Side-chain changes in a minibinder against thioredoxin

The target is thioredoxin: MALEITDATFDEVVLKSDKPVVVDFWAAWCGPCRMVGPIIEEVSAEYDGKAVVGKVDVDANQEFAAKYGVRNIPTVLVFKNGEIVNRQVGVSPKKVYTDAIDAVL

The starting binder has 87 residues: GPEEEERIERIAEERLRRAGLPKRDAEIMAWLIKYILKLGLKPEELDRMLRENEEGIREKYKEEGEEAQRRLREAFRRLREEVRKLQ

Predicted complex (target, then binder):
Amino acid sequence: MALEITDATFDEVVLKSDKPVVVDFWAAWCGPCRMVGPIIEEVSAEYDGKAVVGKVDVDANQEFAAKYGVRNIPTVLVFKNGEIVNRQVGVSPKKVYTDAIDAVL
Amino acid sequence: GPEEEERIERIAEERLRRAGLPKRDAEIMAWLIKYILKLGLKPEELDRMLRENEEGIREKYKEEGEEAQRRLREAFRRLREEVRKLQ
Repeated sequence: MALEITDATFDEVVLKSDKPVVVDFWAAWCGPCRMVGPIIEEVSAEYDGKAVVGKVDVDANQEFAAKYGVRNIPTVLVFKNGEIVNRQVGVSPKKVYTDAIDAVL
Repeated sequence: GPEEEERIERIAEERLRRAGLPKRDAEIMAWLIKYILKLGLKPEELDRMLRENEEGIREKYKEEGEEAQRRLREAFRRLREEVRKLQ
């Protein structure tokens, strides 16, 4: 199950992680974000123990969305060792995310 | 096509701002509407997704009162009319 990530937890959960981290930036009022959610949950289940998968609600948590230039949602960022290794704006197929994780395992 | 999608984005942002949405929300919602148009959905699915976006943003601003709700409903109604002209 994807973790809830906040401004307070982002550094520890995402930036300091020793695993790849998939971050889904979303908002409750975003229709297309609902298309990404199920995909992200599938990835979370498949990569349990191998990658961290989480979600940032941009209505409540604006710091890191601003830092990484997330002006449109949904946006999914994949991090490794504190650096962005993949950026997807809009809805992408699951394989796009899993390929990005696999490339940095 | 792309020109019509960009025109709808500009119209959506303007109408939503005039309806009272803060600049950030209006800009993001306008981009979302353009993005939804690019998905190539069937007319009924497109209409449903636009209504879902409207319901979500109206829920976010439910405490703003009945007049604000009426303005948002009208802005989205007009926007759906513009979108239908493209179909």

The site centres on thioredoxin's active-site motif, where Trp29 and Cys30 lead into a helix carrying Gly31, Pro32, Arg34 and Met35. Target loops around Asp59, Arg71 to Ile73 and Val89 to Val91 complete the surface, and the binder lays its second and third helices across it. All structures and binding outcomes here are computed, and none is measured. Each mutant is made from the best design so far, the incumbent, and its changes are kept only if it takes that design's place.

1. Serine goes in place of Gly56 and glutamine in place of Lys60, both in the binder's third helix. The glycine grazes target Trp29, and the lysine forms a salt bridge with target Asp59. Carrying these changes, the binder is predicted to interact far more weakly than the starting design. No reliable pose emerges. Losing the charge pair or crowding the tryptophan could each be responsible.

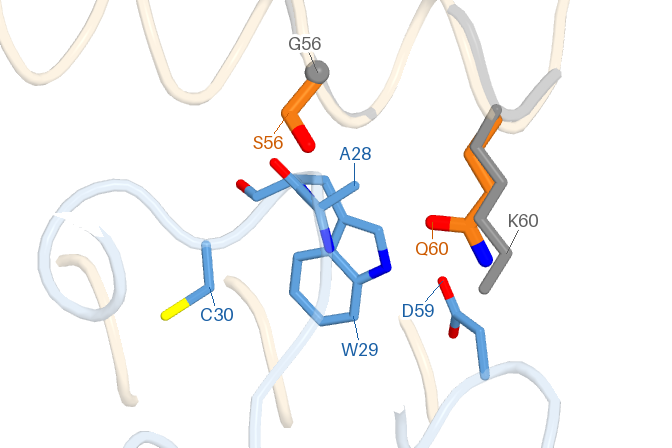
Ser56 and Gln60, laid onto the earlier design's pose near target Trp29 and Asp59, with old side chains gray, new ones orange and target residues blue. Throughout, dashed lines are the polar contacts of just the one model drawn; the text goes by what most predictions agree on, which may be fewer bonds.

2. This mutant has threonine in place of Leu32, in the second helix, and serine in place of Met49, in the third. The leucine lies against target Trp29, Cys30 and Pro32, and the methionine against that same proline. Predicted binding strength is far lower than for the incumbent. The binder cannot be placed with confidence, perhaps because smaller, polar side chains leave this hydrophobic patch poorly covered.

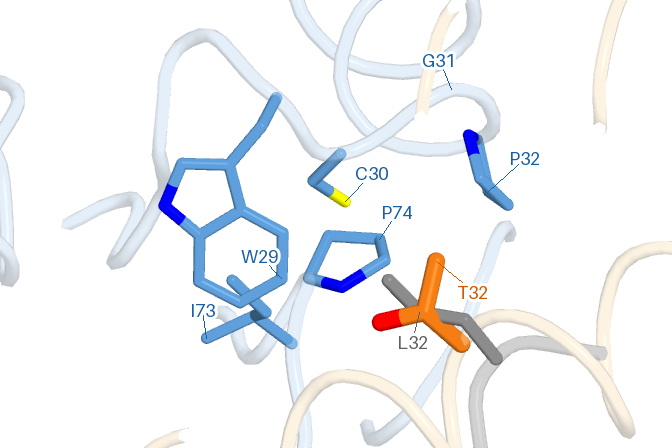
Threonine in place of Leu32, beside target Trp29, Cys30, Pro32 and Ile73.

3. Isoleucine goes in place of Leu39, a second-helix residue that just reaches target Met35, and phenylalanine in place of Met49, which rests on target Pro32. The mutant is expected to bind less strongly than the incumbent. Its pose is uncertain. Both new side chains are less adaptable than the old ones and may fit poorly, but their effects cannot be separated.

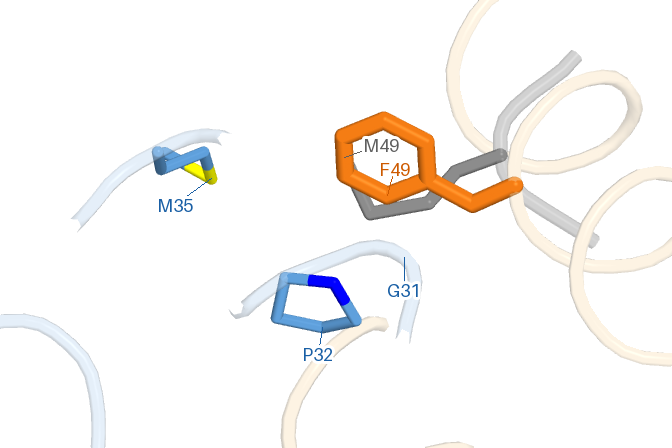
Phenylalanine in place of Met49, with target Gly31, Pro32 and Met35.

4. The second helix takes isoleucine in place of Met29, which touches target Trp29, and asparagine in place of Leu32, which covers target Trp29, Cys30 and Pro32. With this pair, the modelled interaction is far stronger, and the mutant becomes the incumbent. Both new residues meet the tryptophan, and Asn32 keeps the proline contact while adding a hydrogen bond to the backbone of target Ile73. Elsewhere, binder Leu39 reaches target Pro32 and binder Asp25 no longer sits near the like charge of target Asp59, although binder Asn53 loses its hydrogen bond to target Gly31. An amide that pairs with the target's backbone is an attractive explanation, but neither change is tested alone.

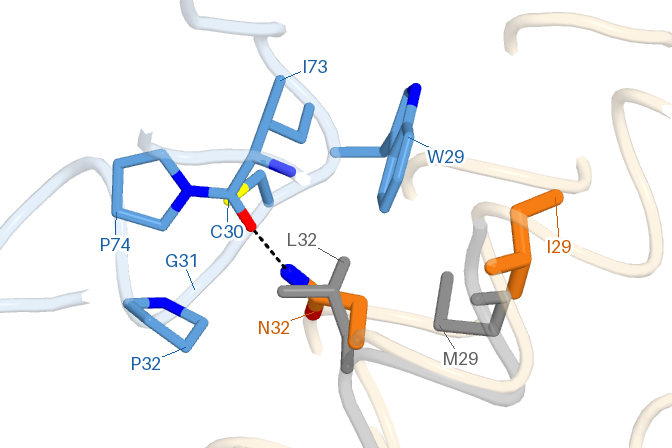
Isoleucine in place of Met29 and asparagine in place of Leu32, near target Trp29, Pro32 and Ile73.

5. Valine goes in place of Gly56, which lies at the very edge of target Trp29. Computed binding strength is much lower than for the incumbent, and there is no dependable pose. A branched side chain may need room that the tryptophan's indole ring already occupies.

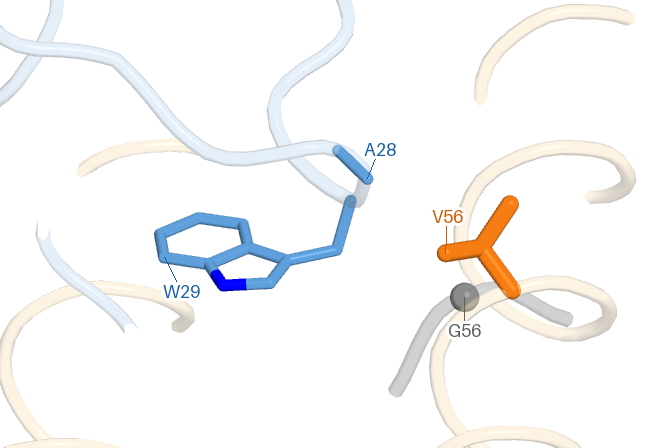
Valine in place of Gly56, beside target Ala28 and Trp29.

6. Here methionine stands in place of Glu27, in the second helix, and tryptophan in place of Ile57, in the third. The glutamate pairs with target Arg71, and the isoleucine leans on target Trp29. The mutant is predicted to bind much less strongly. Its placement is unresolved, so the cause could be the missing salt bridge, excess bulk against the target's tryptophan, or both.

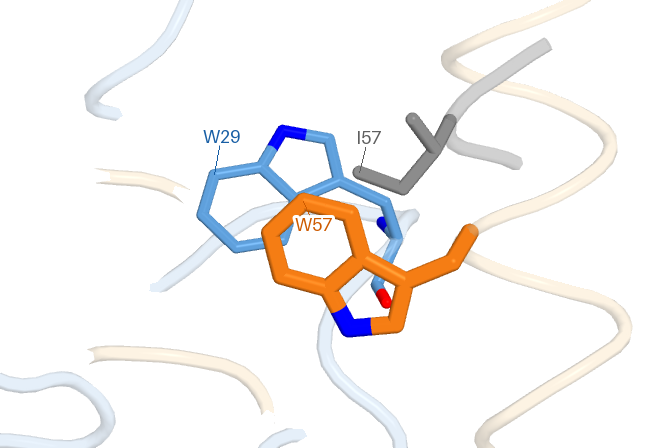
Tryptophan in place of Ile57, next to target Trp29.

7. Tyrosine goes in place of Trp31, which extends from the second helix over target Asn72 and Val89. Carrying the tyrosine, the binder forms a far weaker predicted interaction than the incumbent. The new ring still meets Asn72 but loses Val89, which suggests that it takes the breadth of an indole to span these target residues.

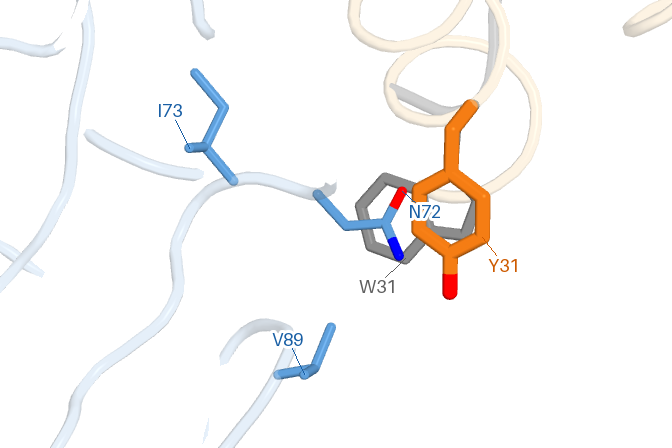
Tyrosine in place of Trp31, with target Asn72, Ile73 and Val89.

8. This mutant has asparagine in place of Lys60, the salt-bridge partner of target Asp59. Modelled binding strength is far below the incumbent's, with no convincing pose. Since the lysine changes alone this time, the result points to its own contribution. Asparagine, like glutamine earlier, lacks the charge and length that probably suit the aspartate.

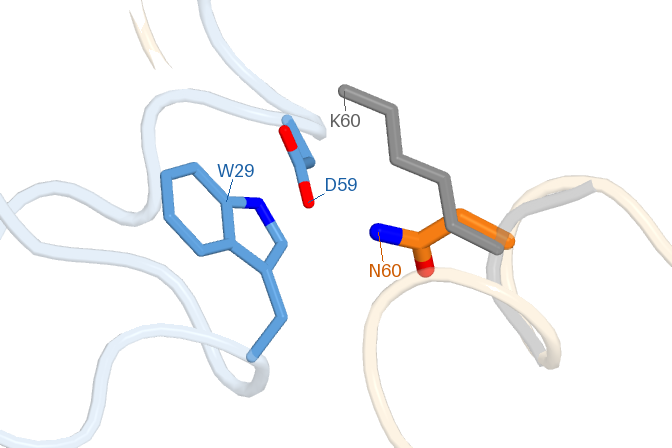
Asparagine in place of Lys60, laid onto the earlier design's pose near target Trp29 and Asp59.

9. The third helix takes methionine in place of Glu52, which pairs with target Arg34, and aspartate in place of Gly56, at the rim of target Trp29. The mutant is expected to bind far less strongly. It finds no well-defined position on the target. One change removes a complementary charge and the other adds a side chain where space may be short, so either could account for the loss.

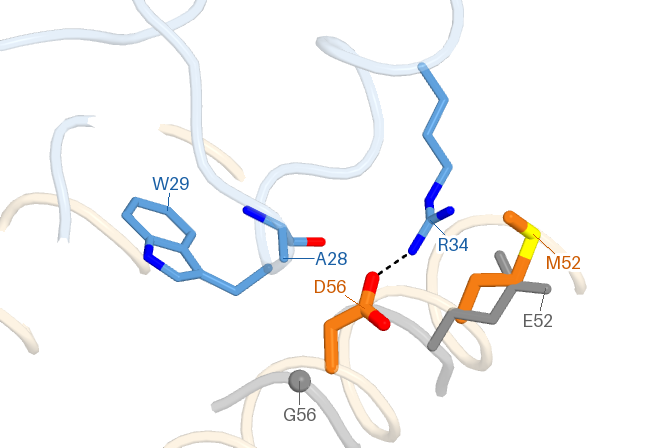
Methionine in place of Glu52 and aspartate in place of Gly56, with target Ala28, Trp29 and Arg34.

10. Asparagine goes in place of Gly56, again at the glancing contact with target Trp29. The computed interaction is much weaker than the incumbent's, and its geometry is uncertain. Every mutant with a side chain here has fared badly, including valine and asparagine on their own. As one is nonpolar and the other polar, lack of room is the simplest inference.

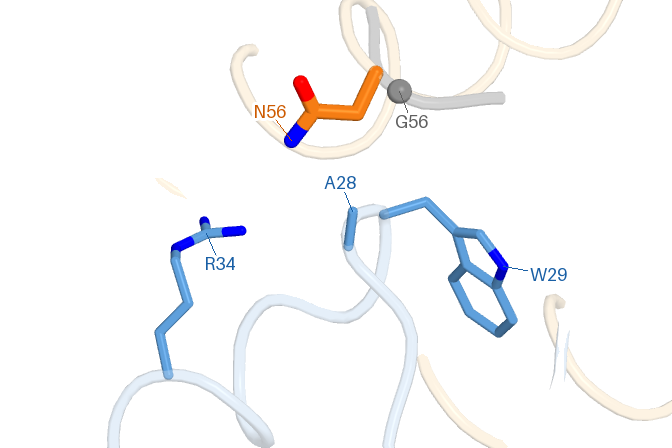
Asparagine in place of Gly56, near target Ala28, Trp29 and Arg34.

11. Leucine goes in place of Ile57, which sits against target Trp29. Predicted binding strength is higher, and this mutant becomes the incumbent. Leu57 keeps the tryptophan contact, while binder Ile28 now meets target Arg71 and binder Asn53 regains its hydrogen bond to the backbone of target Gly31. Leucine has the same volume but branches farther from the main chain, which suits a helix and may let this one settle more closely.

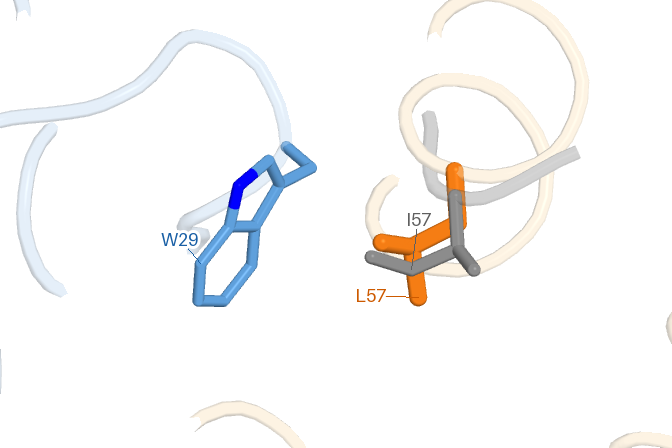
Leucine in place of Ile57, beside target Trp29.

12. Histidine stands in place of Asn32, which touches target Trp29 and Pro32 and hydrogen-bonds to the backbone of target Ile73. The mutant is predicted to bind much less strongly, and no trustworthy pose results. Histidine can also form hydrogen bonds, but its ring may be too large here. Together with the earlier threonine double mutant, this suggests that polarity alone is not enough.

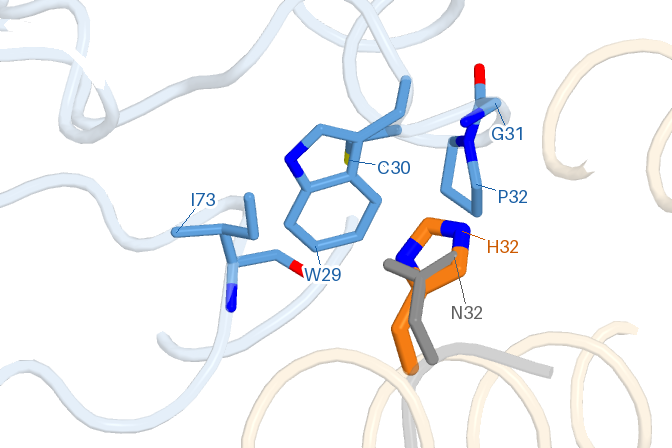
Histidine in place of Asn32, among target Trp29, Cys30, Gly31, Pro32 and Ile73.

13. Isoleucine goes in place of Leu46, a third-helix residue with no persistent target contact. Carrying this change, the binder forms a stronger modelled interaction and takes over as the incumbent. Ile46 has no lasting contact either, although binder Leu39 now reaches target Val91. A shift in the binder's internal packing is possible, but the contacts at position 46 do not explain the gain.

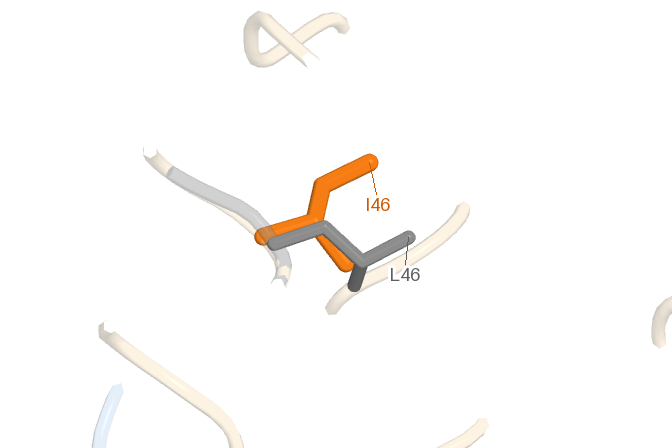
Isoleucine in place of Leu46, with no target residue near enough to be drawn.

14. This mutant has tryptophan in place of Tyr35. From the second helix, the tyrosine lies over target Pro32 and Gly90 and hydrogen-bonds to the backbone of target Val91. Expected binding strength is far lower than for the incumbent. The pose is unreliable, and presumably the larger indole cannot reproduce the fit of the phenol ring and its hydroxyl.

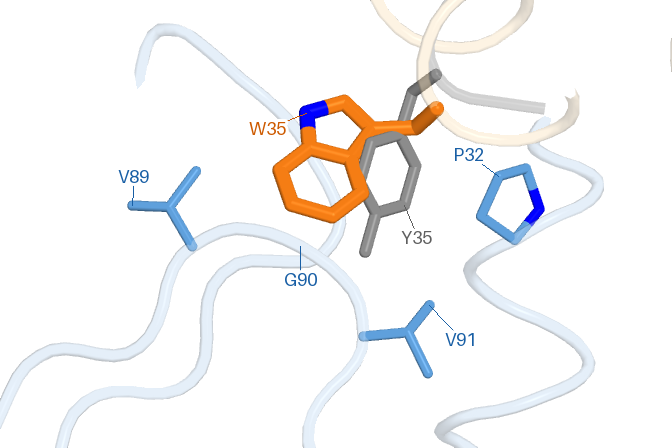
Tryptophan in place of Tyr35, with target Pro32, Val89, Gly90 and Val91.

15. Serine goes in place of Leu41, which lies in a binder loop and does not consistently touch the target. The mutant is computed to bind far less strongly, without a settled pose. Interface contacts offer no explanation. The leucine may help hold the second and third helices in position, a job that a small polar residue would do poorly.

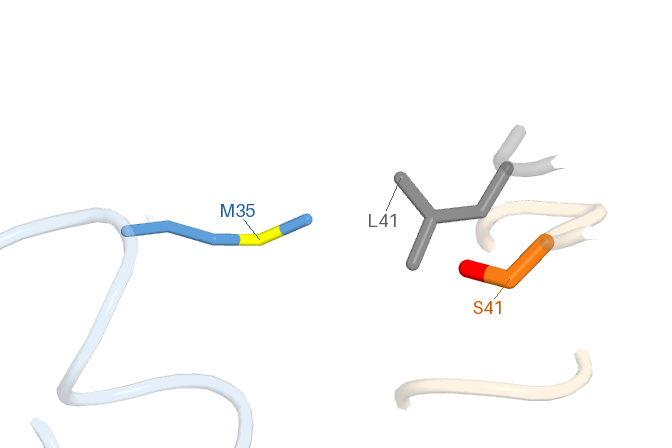
Serine in place of Leu41, with target Met35.

16. Glutamate goes in place of Met49, which by now covers target Gly31, Pro32 and Met35. With this change, the predicted interaction is far weaker than the incumbent's, and the binder has no clear placement. Burying a carboxylate against this largely nonpolar patch is probably costly. The earlier serine and phenylalanine mutants also fit a preference for a flexible hydrophobic chain, though each carries a second change.

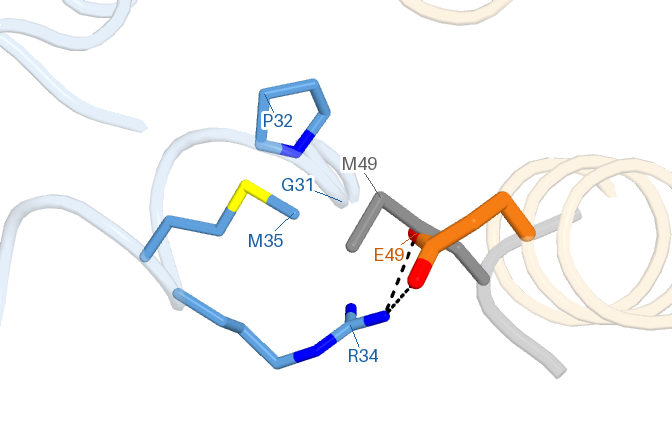
Glutamate in place of Met49, near target Gly31, Pro32, Arg34 and Met35.

17. Valine stands in place of Ile29, which touches target Trp29, and aspartate in place of Asn53, which hydrogen-bonds to the backbone of target Gly31. Modelled binding strength is much lower than for the incumbent. Both new residues keep those contacts, but the surroundings shift. Binder Asn32 loses target Trp29, and binder Asp25 again approaches the like charge of target Asp59. Other shifts look helpful, as binder Arg24 moves away from target Arg71 and binder Trp31 reaches target Gly90, so the contacts explain the result only partly. Thinner packing on the target's tryptophan or the added negative charge may be to blame.

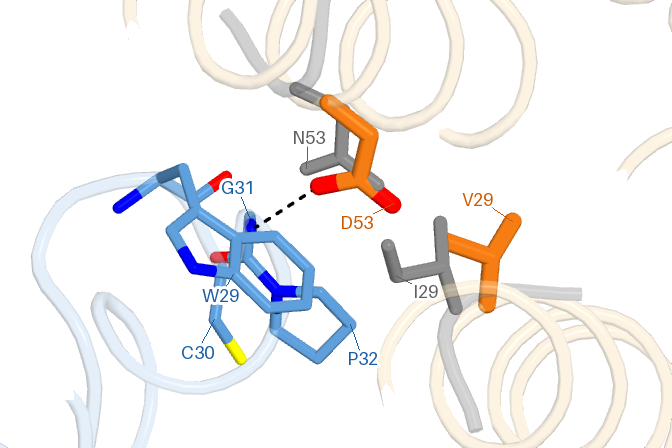
Valine in place of Ile29 and aspartate in place of Asn53, beside target Trp29, Cys30, Gly31 and Pro32.

18. Tyrosine goes in place of Leu57, which rests on target Trp29. The mutant is predicted to bind far less strongly than the incumbent and yields no credible pose. An aromatic ring probably overfills a space that accommodates isoleucine or leucine, in keeping with the earlier double mutant that has tryptophan here.

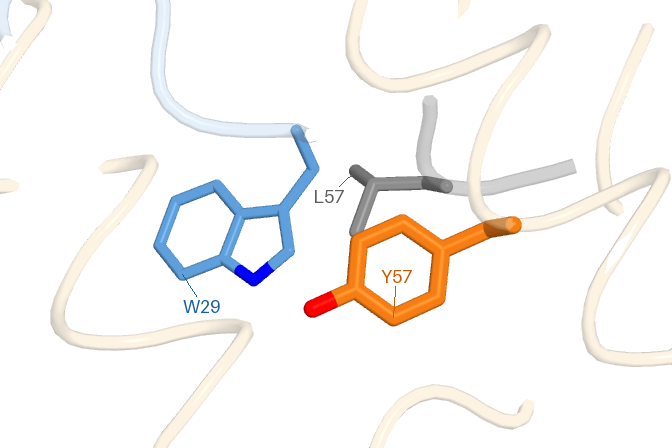
Tyrosine in place of Leu57, laid onto the earlier design's pose beside target Trp29.

The best design overall is mutant 13, with isoleucine in place of Met29, asparagine in place of Leu32, isoleucine in place of Leu46 and leucine in place of Ile57. It is predicted to bind far more strongly than the starting design, and its interface is modelled with confidence.

Its sequence is: GPEEEERIERIAEERLRRAGLPKRDAEIIAWNIKYILKLGLKPEEIDRMLRENEEGLREKYKEEGEEAQRRLREAFRRLREEVRKLQ

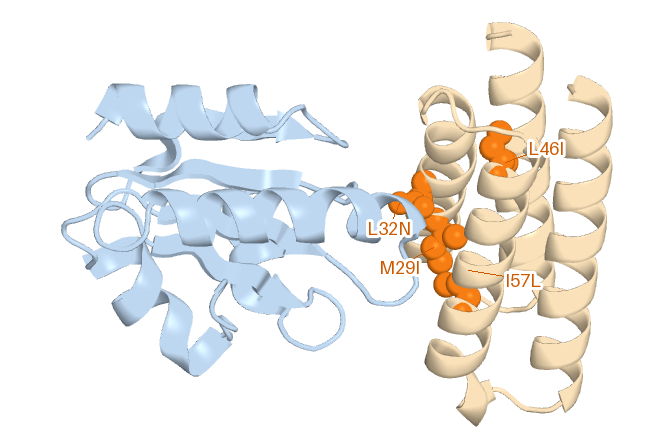
The whole final complex, with the target pale blue, the binder pale orange and the side chains that differ from the start as orange spheres.

Against thioredoxin, the predictions favor a close hydrophobic fit around target Trp29 and Pro32. Medium-sized aliphatic residues, binder Ile28, Ile29 and Leu57, meet the tryptophan, and Gly56 appears to leave it room. Binder Ile36, Leu39 and the flexible Met49 cover the proline, while the broad ring of binder Trp31 spans target Asn72 and Val89.

They also favor polar groups that reach the target's backbone: binder Asn32 to target Ile73, binder Tyr35 to target Val91, and binder Asn53 to target Gly31. At the rim, binder Lys60, Glu52 and Glu27 complement target Asp59, Arg34 and Arg71 respectively, though only the lysine is tested alone. Behind the interface, the predictions prefer isoleucine to leucine at binder position 46, and leucine to serine at 41.

The changes to avoid in the binder, by these predictions, are a side chain at 56, an aromatic ring at 57, a negative charge at 49, a neutral amide at 60, a smaller ring at 31, and anything bulkier than the asparagine at 32 or the tyrosine at 35 that cannot keep their hydrogen bonds.